# A minibinder against the FabA/FabZ dehydratase

The binder covered a mixed surface on the beta-hydroxyacyl-(acyl-carrier-protein) dehydratase FabA/FabZ of Pseudomonadota: a helix bearing a tryptophan and a glutamate, neighboring loops, and a beta strand. No affinity experiments underlie this account, whose structures and binding outcomes are all computed predictions.

Target sequence: MCPCSSDAAEPSTGFPFAVASLLPQSGRMVLIDKVLDAGDGHISVELTVRDDGLFSAPDHTVPAWVGLEFMAQAVAAYSGYQRKLRGEAIDLGFLLGTRHYQCSAGSFRCGAKLTVRAEKIIEAANDMVVFDCYLEGDNIQATSKLNLLMPQNSQKFLAGKGL

Starting minibinder, 93 residues: GVTVKIVKLDGPGKYRVTVEFEDDGKPRRFTMPIVLPPEPPLDDDPKILKAVVDHLKLENGDEVYQVNIFIQNKSSGELKRLRIYFLPSDSQQ

A model of the two together, with the target as the first chain:
Amino acid sequence: MCPCSSDAAEPSTGFPFAVASLLPQSGRMVLIDKVLDAGDGHISVELTVRDDGLFSAPDHTVPAWVGLEFMAQAVAAYSGYQRKLRGEAIDLGFLLGTRHYQCSAGSFRCGAKLTVRAEKIIEAANDMVVFDCYLEGDNIQATSKLNLLMPQNSQKFLAGKGL
Amino acid sequence: GVTVKIVKLDGPGKYRVTVEFEDDGKPRRFTMPIVLPPEPPLDDDPKILKAVVDHLKLENGDEVYQVNIFIQNKSSGELKRLRIYFLPSDSQQ
């Protein structure tokens, strides 16, 4: 059943999109579970840390650096949501980096429930956007400033094939 | 698994990336030049934390391999995630 069939114009109380439909990843690479809230310049998402072997270790933990990808997917979901509102295709994005990722623990426990908030703070020329990201859950906190940089001709690159 | 090699090329921010993996039992190998912001540069031998291949079908029907490569510069501890796309037809194998 479509969750938005009766309230298509009311995004504030029921988020109208499955998170996977907002992301360029598919399958097991989709690490976030749902959007909690989204608006102009911000998004919050929720996830449960998976024990499926993709990032998890035999001791049922996921290394702390994976928090970067949780934050990246929150930012991607924000971008996908904004593009869906404008009727645009999901952007693929090519480069993600951070100078300031910090996490209060060395790993996350599988099964931990985490919340990630991302807020856009800079929109620069040359397709660069910076987000402040904050992750918390299971008595763990992580922060980062995420840079998303896309080549100016990303769509031309895919259309040109083999570049 | 997925094997990744990154080699610095002449010119600022220029690298050659080679990726090898199996898709449904078939070996795949791709080599592609990339351009990154020249500062800060990648180390000569950065630590490859993980590489994940995802096989996507685009809206126009084309198929691509999306490769997410998670890297740590040893010199600074900085984390990066590269996302690179390969066409299946470009496989060297």

Each variant was made from, and compared with, the best design up to that point, called the parent sequence.

## The aromatic patch

Mutating leucine 79 to tyrosine, in binder strand 6, was predicted to be harmless. Both side chains lay against target Trp65 and Tyr101. A hydrogen bond to the backbone of target Thr98 passed from this position to binder Lys80, perhaps an even trade. The leucine was kept.

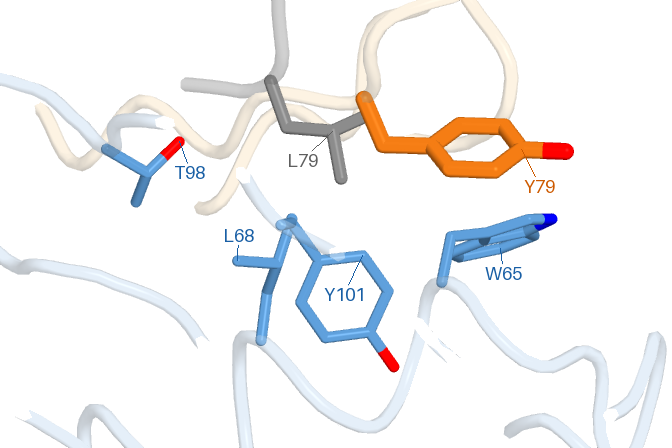
Leucine 79 to tyrosine, with the old side chain gray, the new one orange, and target Trp65, Thr98 and Tyr101 blue. These views use one predicted model apiece and draw its polar contacts as dashes; some don't hold up in repeat predictions, and the text doesn't count them.

Lysine 50 to leucine with aspartate 54 to serine, both in strand 4, was predicted to weaken binding greatly. The lysine had touched target Phe55 and Trp65 and hydrogen-bonded to the Leu54 backbone, while the aspartate had bonded to target Ser26. The variant could not be placed reliably, possibly for want of these polar anchors, though neither mutation was tested alone.

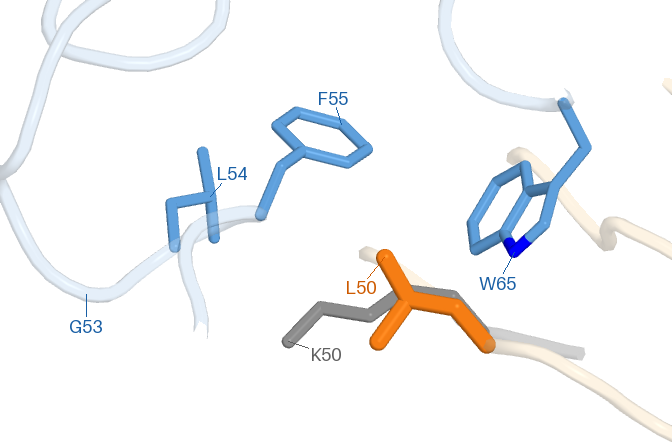
Lysine 50 to leucine beside target Leu54, Phe55 and Trp65.

Phenylalanine 70 to isoleucine, in strand 5, scored far below the parent sequence and gave no dependable complex. The ring had rested among target Phe55, Trp65 and Glu69, a space that a smaller, branched side chain probably could not fill.

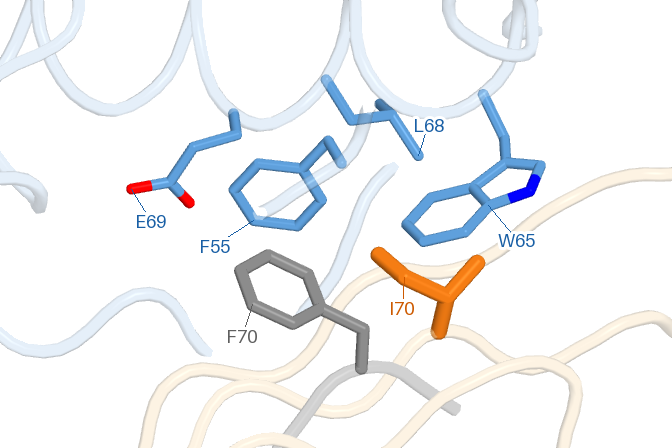
Phenylalanine 70 to isoleucine among target Phe55, Trp65 and Glu69.

With leucine 49 changed to tyrosine in strand 4, the design was predicted to bind far worse. Leucine had leaned on target Trp65. A bulkier, polar-tipped ring may not have fitted, but the modelled arrangement was too uncertain to tell.

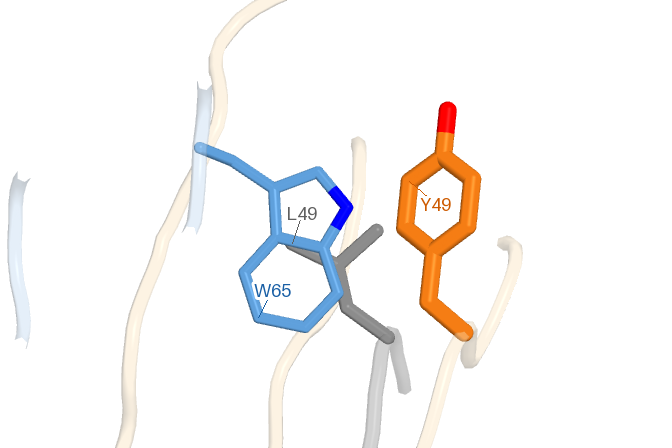
Leucine 49 to tyrosine next to target Trp65.

## The target strand and nearby loops

Leucine 82 to arginine, in strand 6, scored about level with the parent sequence and was not retained. Leucine had only grazed target Leu95, and arginine only grazed target Leu96 and Gly97, suggesting that little rested on this side chain.

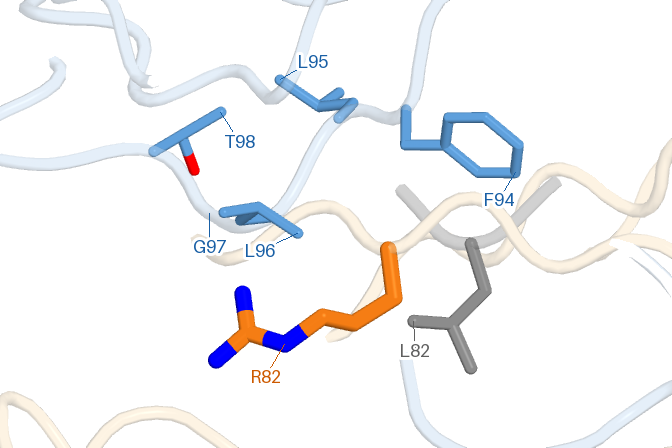
Leucine 82 to arginine near target Leu95, Leu96 and Gly97.

Together, leucine 36 to histidine, aspartate 62 to asparagine and leucine 87 to methionine were predicted to be harmful. Loop position 36 lost its hydrophobic contact with target Leu95, and loop position 87 its faint touch on target Lys161. Position 62, in strand 5, had no lasting partner before or after. Losing Leu36 was a plausible cause, but was not isolated.

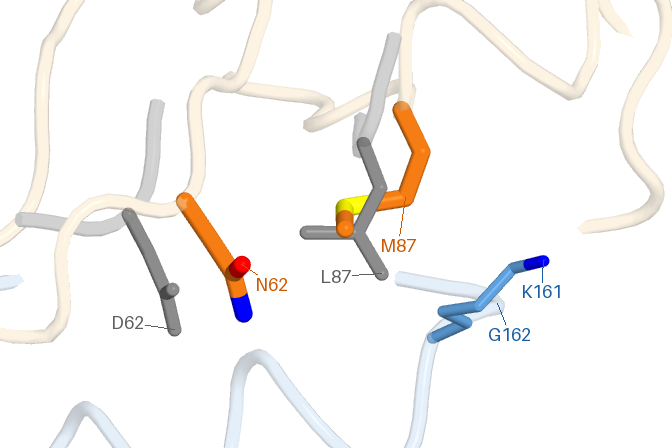
Leucine 87 to methionine and aspartate 62 to asparagine, with target Lys161 and Gly162.

The loop mutation proline 40 to glutamate was predicted to strengthen binding. Proline had merely brushed target Arg99, whereas glutamate hydrogen-bonded to target Asn147, and binder Gln66 gained a bond to the backbone of target Pro24. A side chain capable of hydrogen bonding probably suited this polar neighborhood. The variant became the parent sequence.

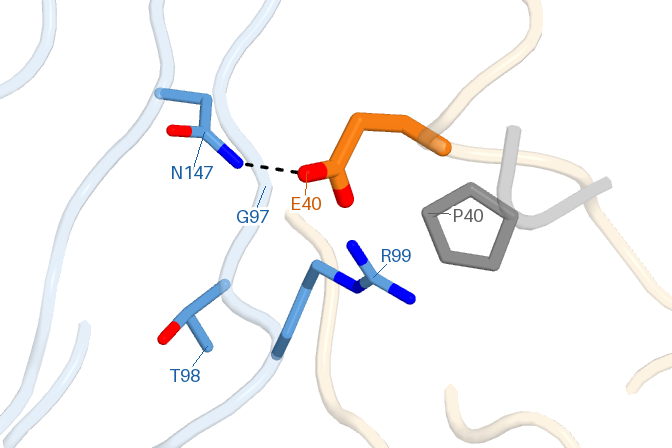
Proline 40 to glutamate near target Arg99 and Asn147, with the old binder superimposed on the new pose.

Glutamate 78 to aspartate, in strand 6, scored below its parent. Glutamate had lain against target Arg99, but aspartate scarcely reached it, and binder Gln66 lost its new bond. Since the charge was unchanged, length appeared to matter.

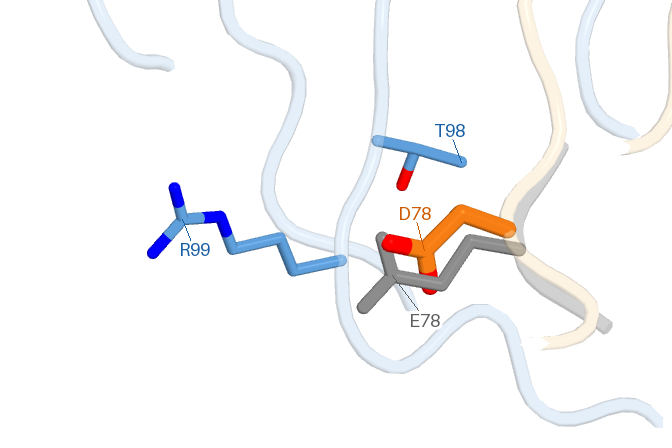
Glutamate 78 to aspartate beside target Thr98 and Arg99.

## The target's C-terminal segment and the wider interface

Leucine 87 to tyrosine with aspartate 90 to alanine, both in the binder's terminal loop, was predicted to strengthen binding greatly. Where leucine had skimmed target Leu158, tyrosine settled against Leu158, Gly160 and Lys161 and made a backbone hydrogen bond with Ala159. Binder Met32, Ile34 and Tyr85 also gained contacts along this segment, while Ala90 touched it only lightly. The larger ring may have helped hold the target's tail in place. Both mutations were carried forward.

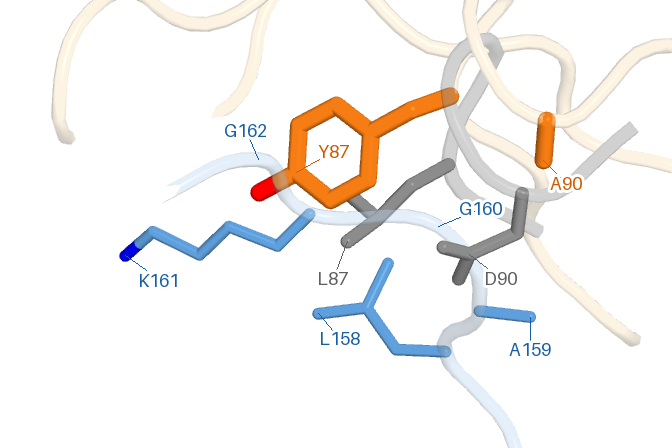
Leucine 87 to tyrosine and aspartate 90 to alanine along target Leu158 through Gly162.

A variant combining isoleucine 34 to valine, glutamate 40 to tyrosine and glutamate 78 to glutamine was predicted to bind worse. In strand 3, valine preserved the contact with target Phe157. Tyrosine gave up the salt bridge to target Arg99 and the hydrogen bond to Asn147, and glutamine hardly met Arg99. Removing two acids near one arginine seemed a likely cost, although the effects could not be separated.

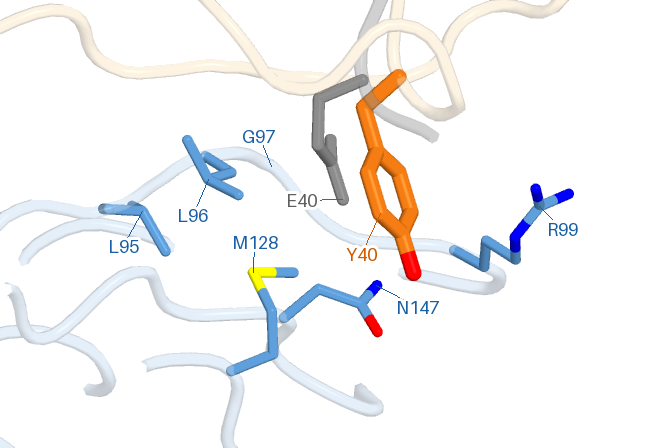
Glutamate 40 to tyrosine among target Arg99, Met128 and Asn147.

Leucine 49 to phenylalanine, leucine 56 to alanine and phenylalanine 70 to leucine jointly scored far below the parent sequence, with no trustworthy placement. Binder Leu49 and Phe70 had both met target Trp65, and Leu56, in strand 4, had met target Gln25. The result fitted the earlier sensitivity around the tryptophan without singling out one mutation.

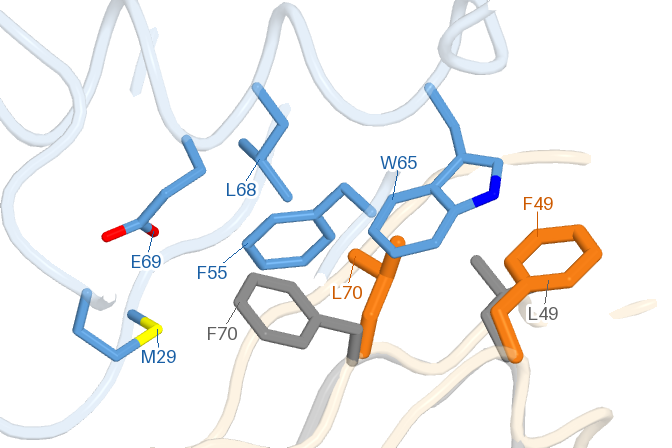
Phenylalanine 70 to leucine and leucine 49 to phenylalanine, overlaid on the earlier pose near target Phe55, Trp65 and Glu69.

Returning tyrosine 87 to leucine was predicted to weaken binding. Leucine only brushed target Leu163, and the contacts gained by binder Met32, Ile34 and Tyr85 disappeared. Because binder Ala90 remained, this variant isolated a contribution from the tyrosine in this pose.

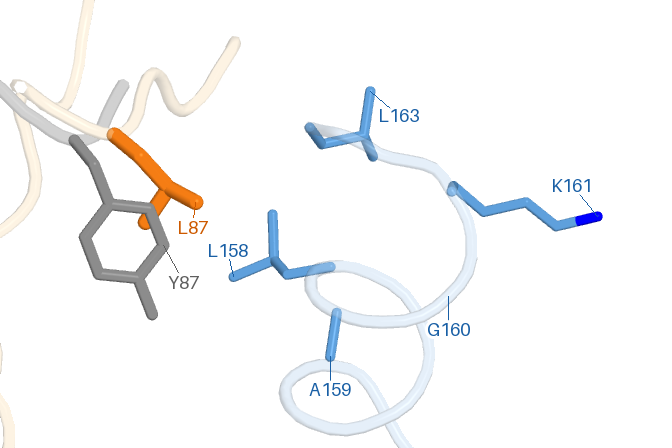
Tyrosine 87 to leucine near target Leu158, Ala159 and Leu163.

## Between the target's helix and strand

Arginine 83 to tyrosine, in strand 6, was predicted to be very harmful. Arginine had rested on target Phe94 and paired with its backbone; tyrosine instead hydrogen-bonded to target Gln25 and Glu69. The binder shifted, and its Met32 and Ile34 left target Phe157. The new bonds apparently did not repay these losses.

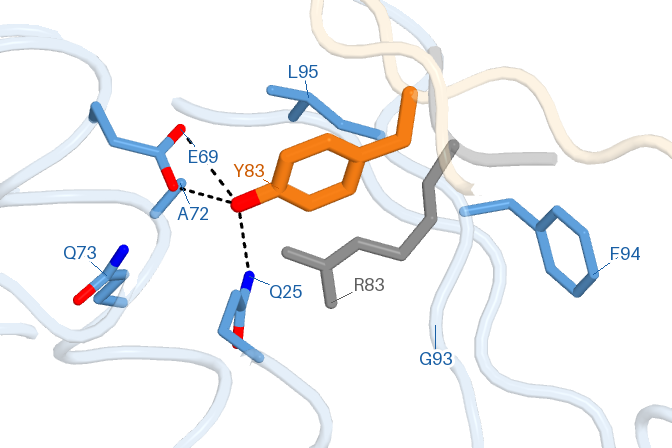
Arginine 83 to tyrosine among target Gln25, Glu69 and Phe94.

Arginine 81 to leucine, in the same strand, was predicted to be helpful. A salt bridge to target Glu69 gave way to packing against target Leu68, Glu69 and Leu95, and a backbone hydrogen bond moved from target Leu96 to Thr98. Here too the binder shifted and lost contacts with target Phe157, so that loss alone did not decide the outcome. Leucine probably suited the hydrophobic surroundings better, and it entered the parent sequence.

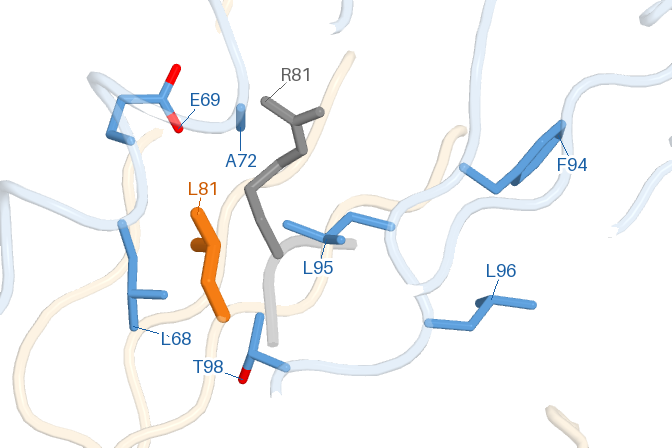
Arginine 81 to leucine among target Leu68, Glu69 and Leu95.

## The flanking loops

Valine 52 to isoleucine, in strand 4, left predicted binding about the same. The larger side chain kept target Phe55 and exchanged target Met29 for Leu54. Elsewhere, binder Glu39 gained a salt bridge to target Arg99 as binder Glu40 lost its bond to target Asn147. These changes may have cancelled, and valine stayed.

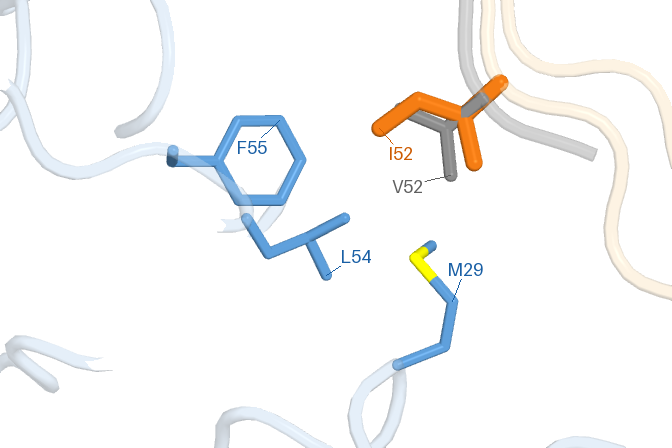
Valine 52 to isoleucine beside target Met29, Leu54 and Phe55.

Glutamate 40 to threonine, tyrosine 87 to leucine and alanine 90 to aspartate together scored above the parent sequence and were adopted. Threonine stayed against target Gly97 and Arg99 without glutamate's polar bonds, while binder Pro37 and Lys80 gained packing against target Asn147 and Thr98, respectively. In the shifted pose, tyrosine had contacted only target Leu158, as leucine now did, and position 90 had no steady partner. The contacts did not clearly explain the gain.

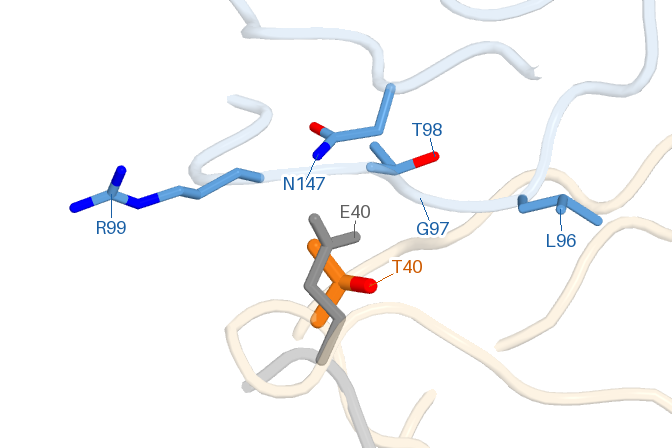
Glutamate 40 to threonine near target Gly97, Arg99 and Asn147.

## The whole interface

This variant was the best overall and scored far above the start. Its only net mutations were proline 40 to threonine and arginine 81 to leucine.

Final sequence: GVTVKIVKLDGPGKYRVTVEFEDDGKPRRFTMPIVLPPETPLDDDPKILKAVVDHLKLENGDEVYQVNIFIQNKSSGELKLLRIYFLPSDSQQ

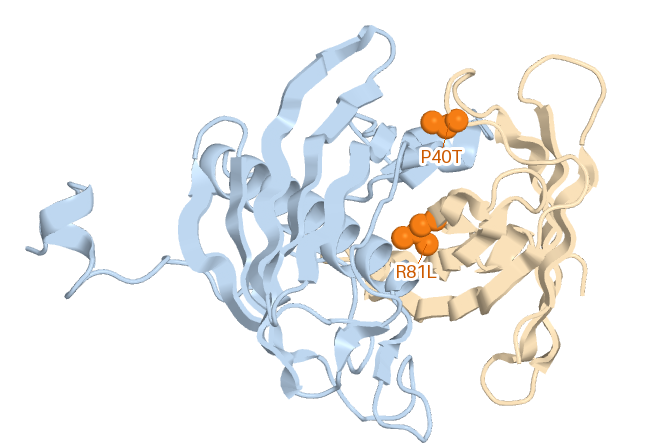
The final complex, with the target pale blue, the binder pale orange, and side chains that differ from the start as orange spheres.

The predictions favored close packing around target Trp65, with leucine at binder position 49, phenylalanine at 70, and leucine or tyrosine at 79. Nearby, binder Lys50 and Asp54 supplied hydrogen bonds, and position 52 accepted valine or isoleucine. Along the target strand, the preferred binder residues were leucine at 81, arginine at 83 and glutamate at 78. Glutamate or threonine served at 40, and tyrosine at 87 helped in the pose where it engaged the target's tail broadly.

The predictions argued against aromatic bulk at binder position 49, smaller aliphatic residues at 70, replacing Lys50 and Asp54 together, shortening Glu78, and placing tyrosine at 83.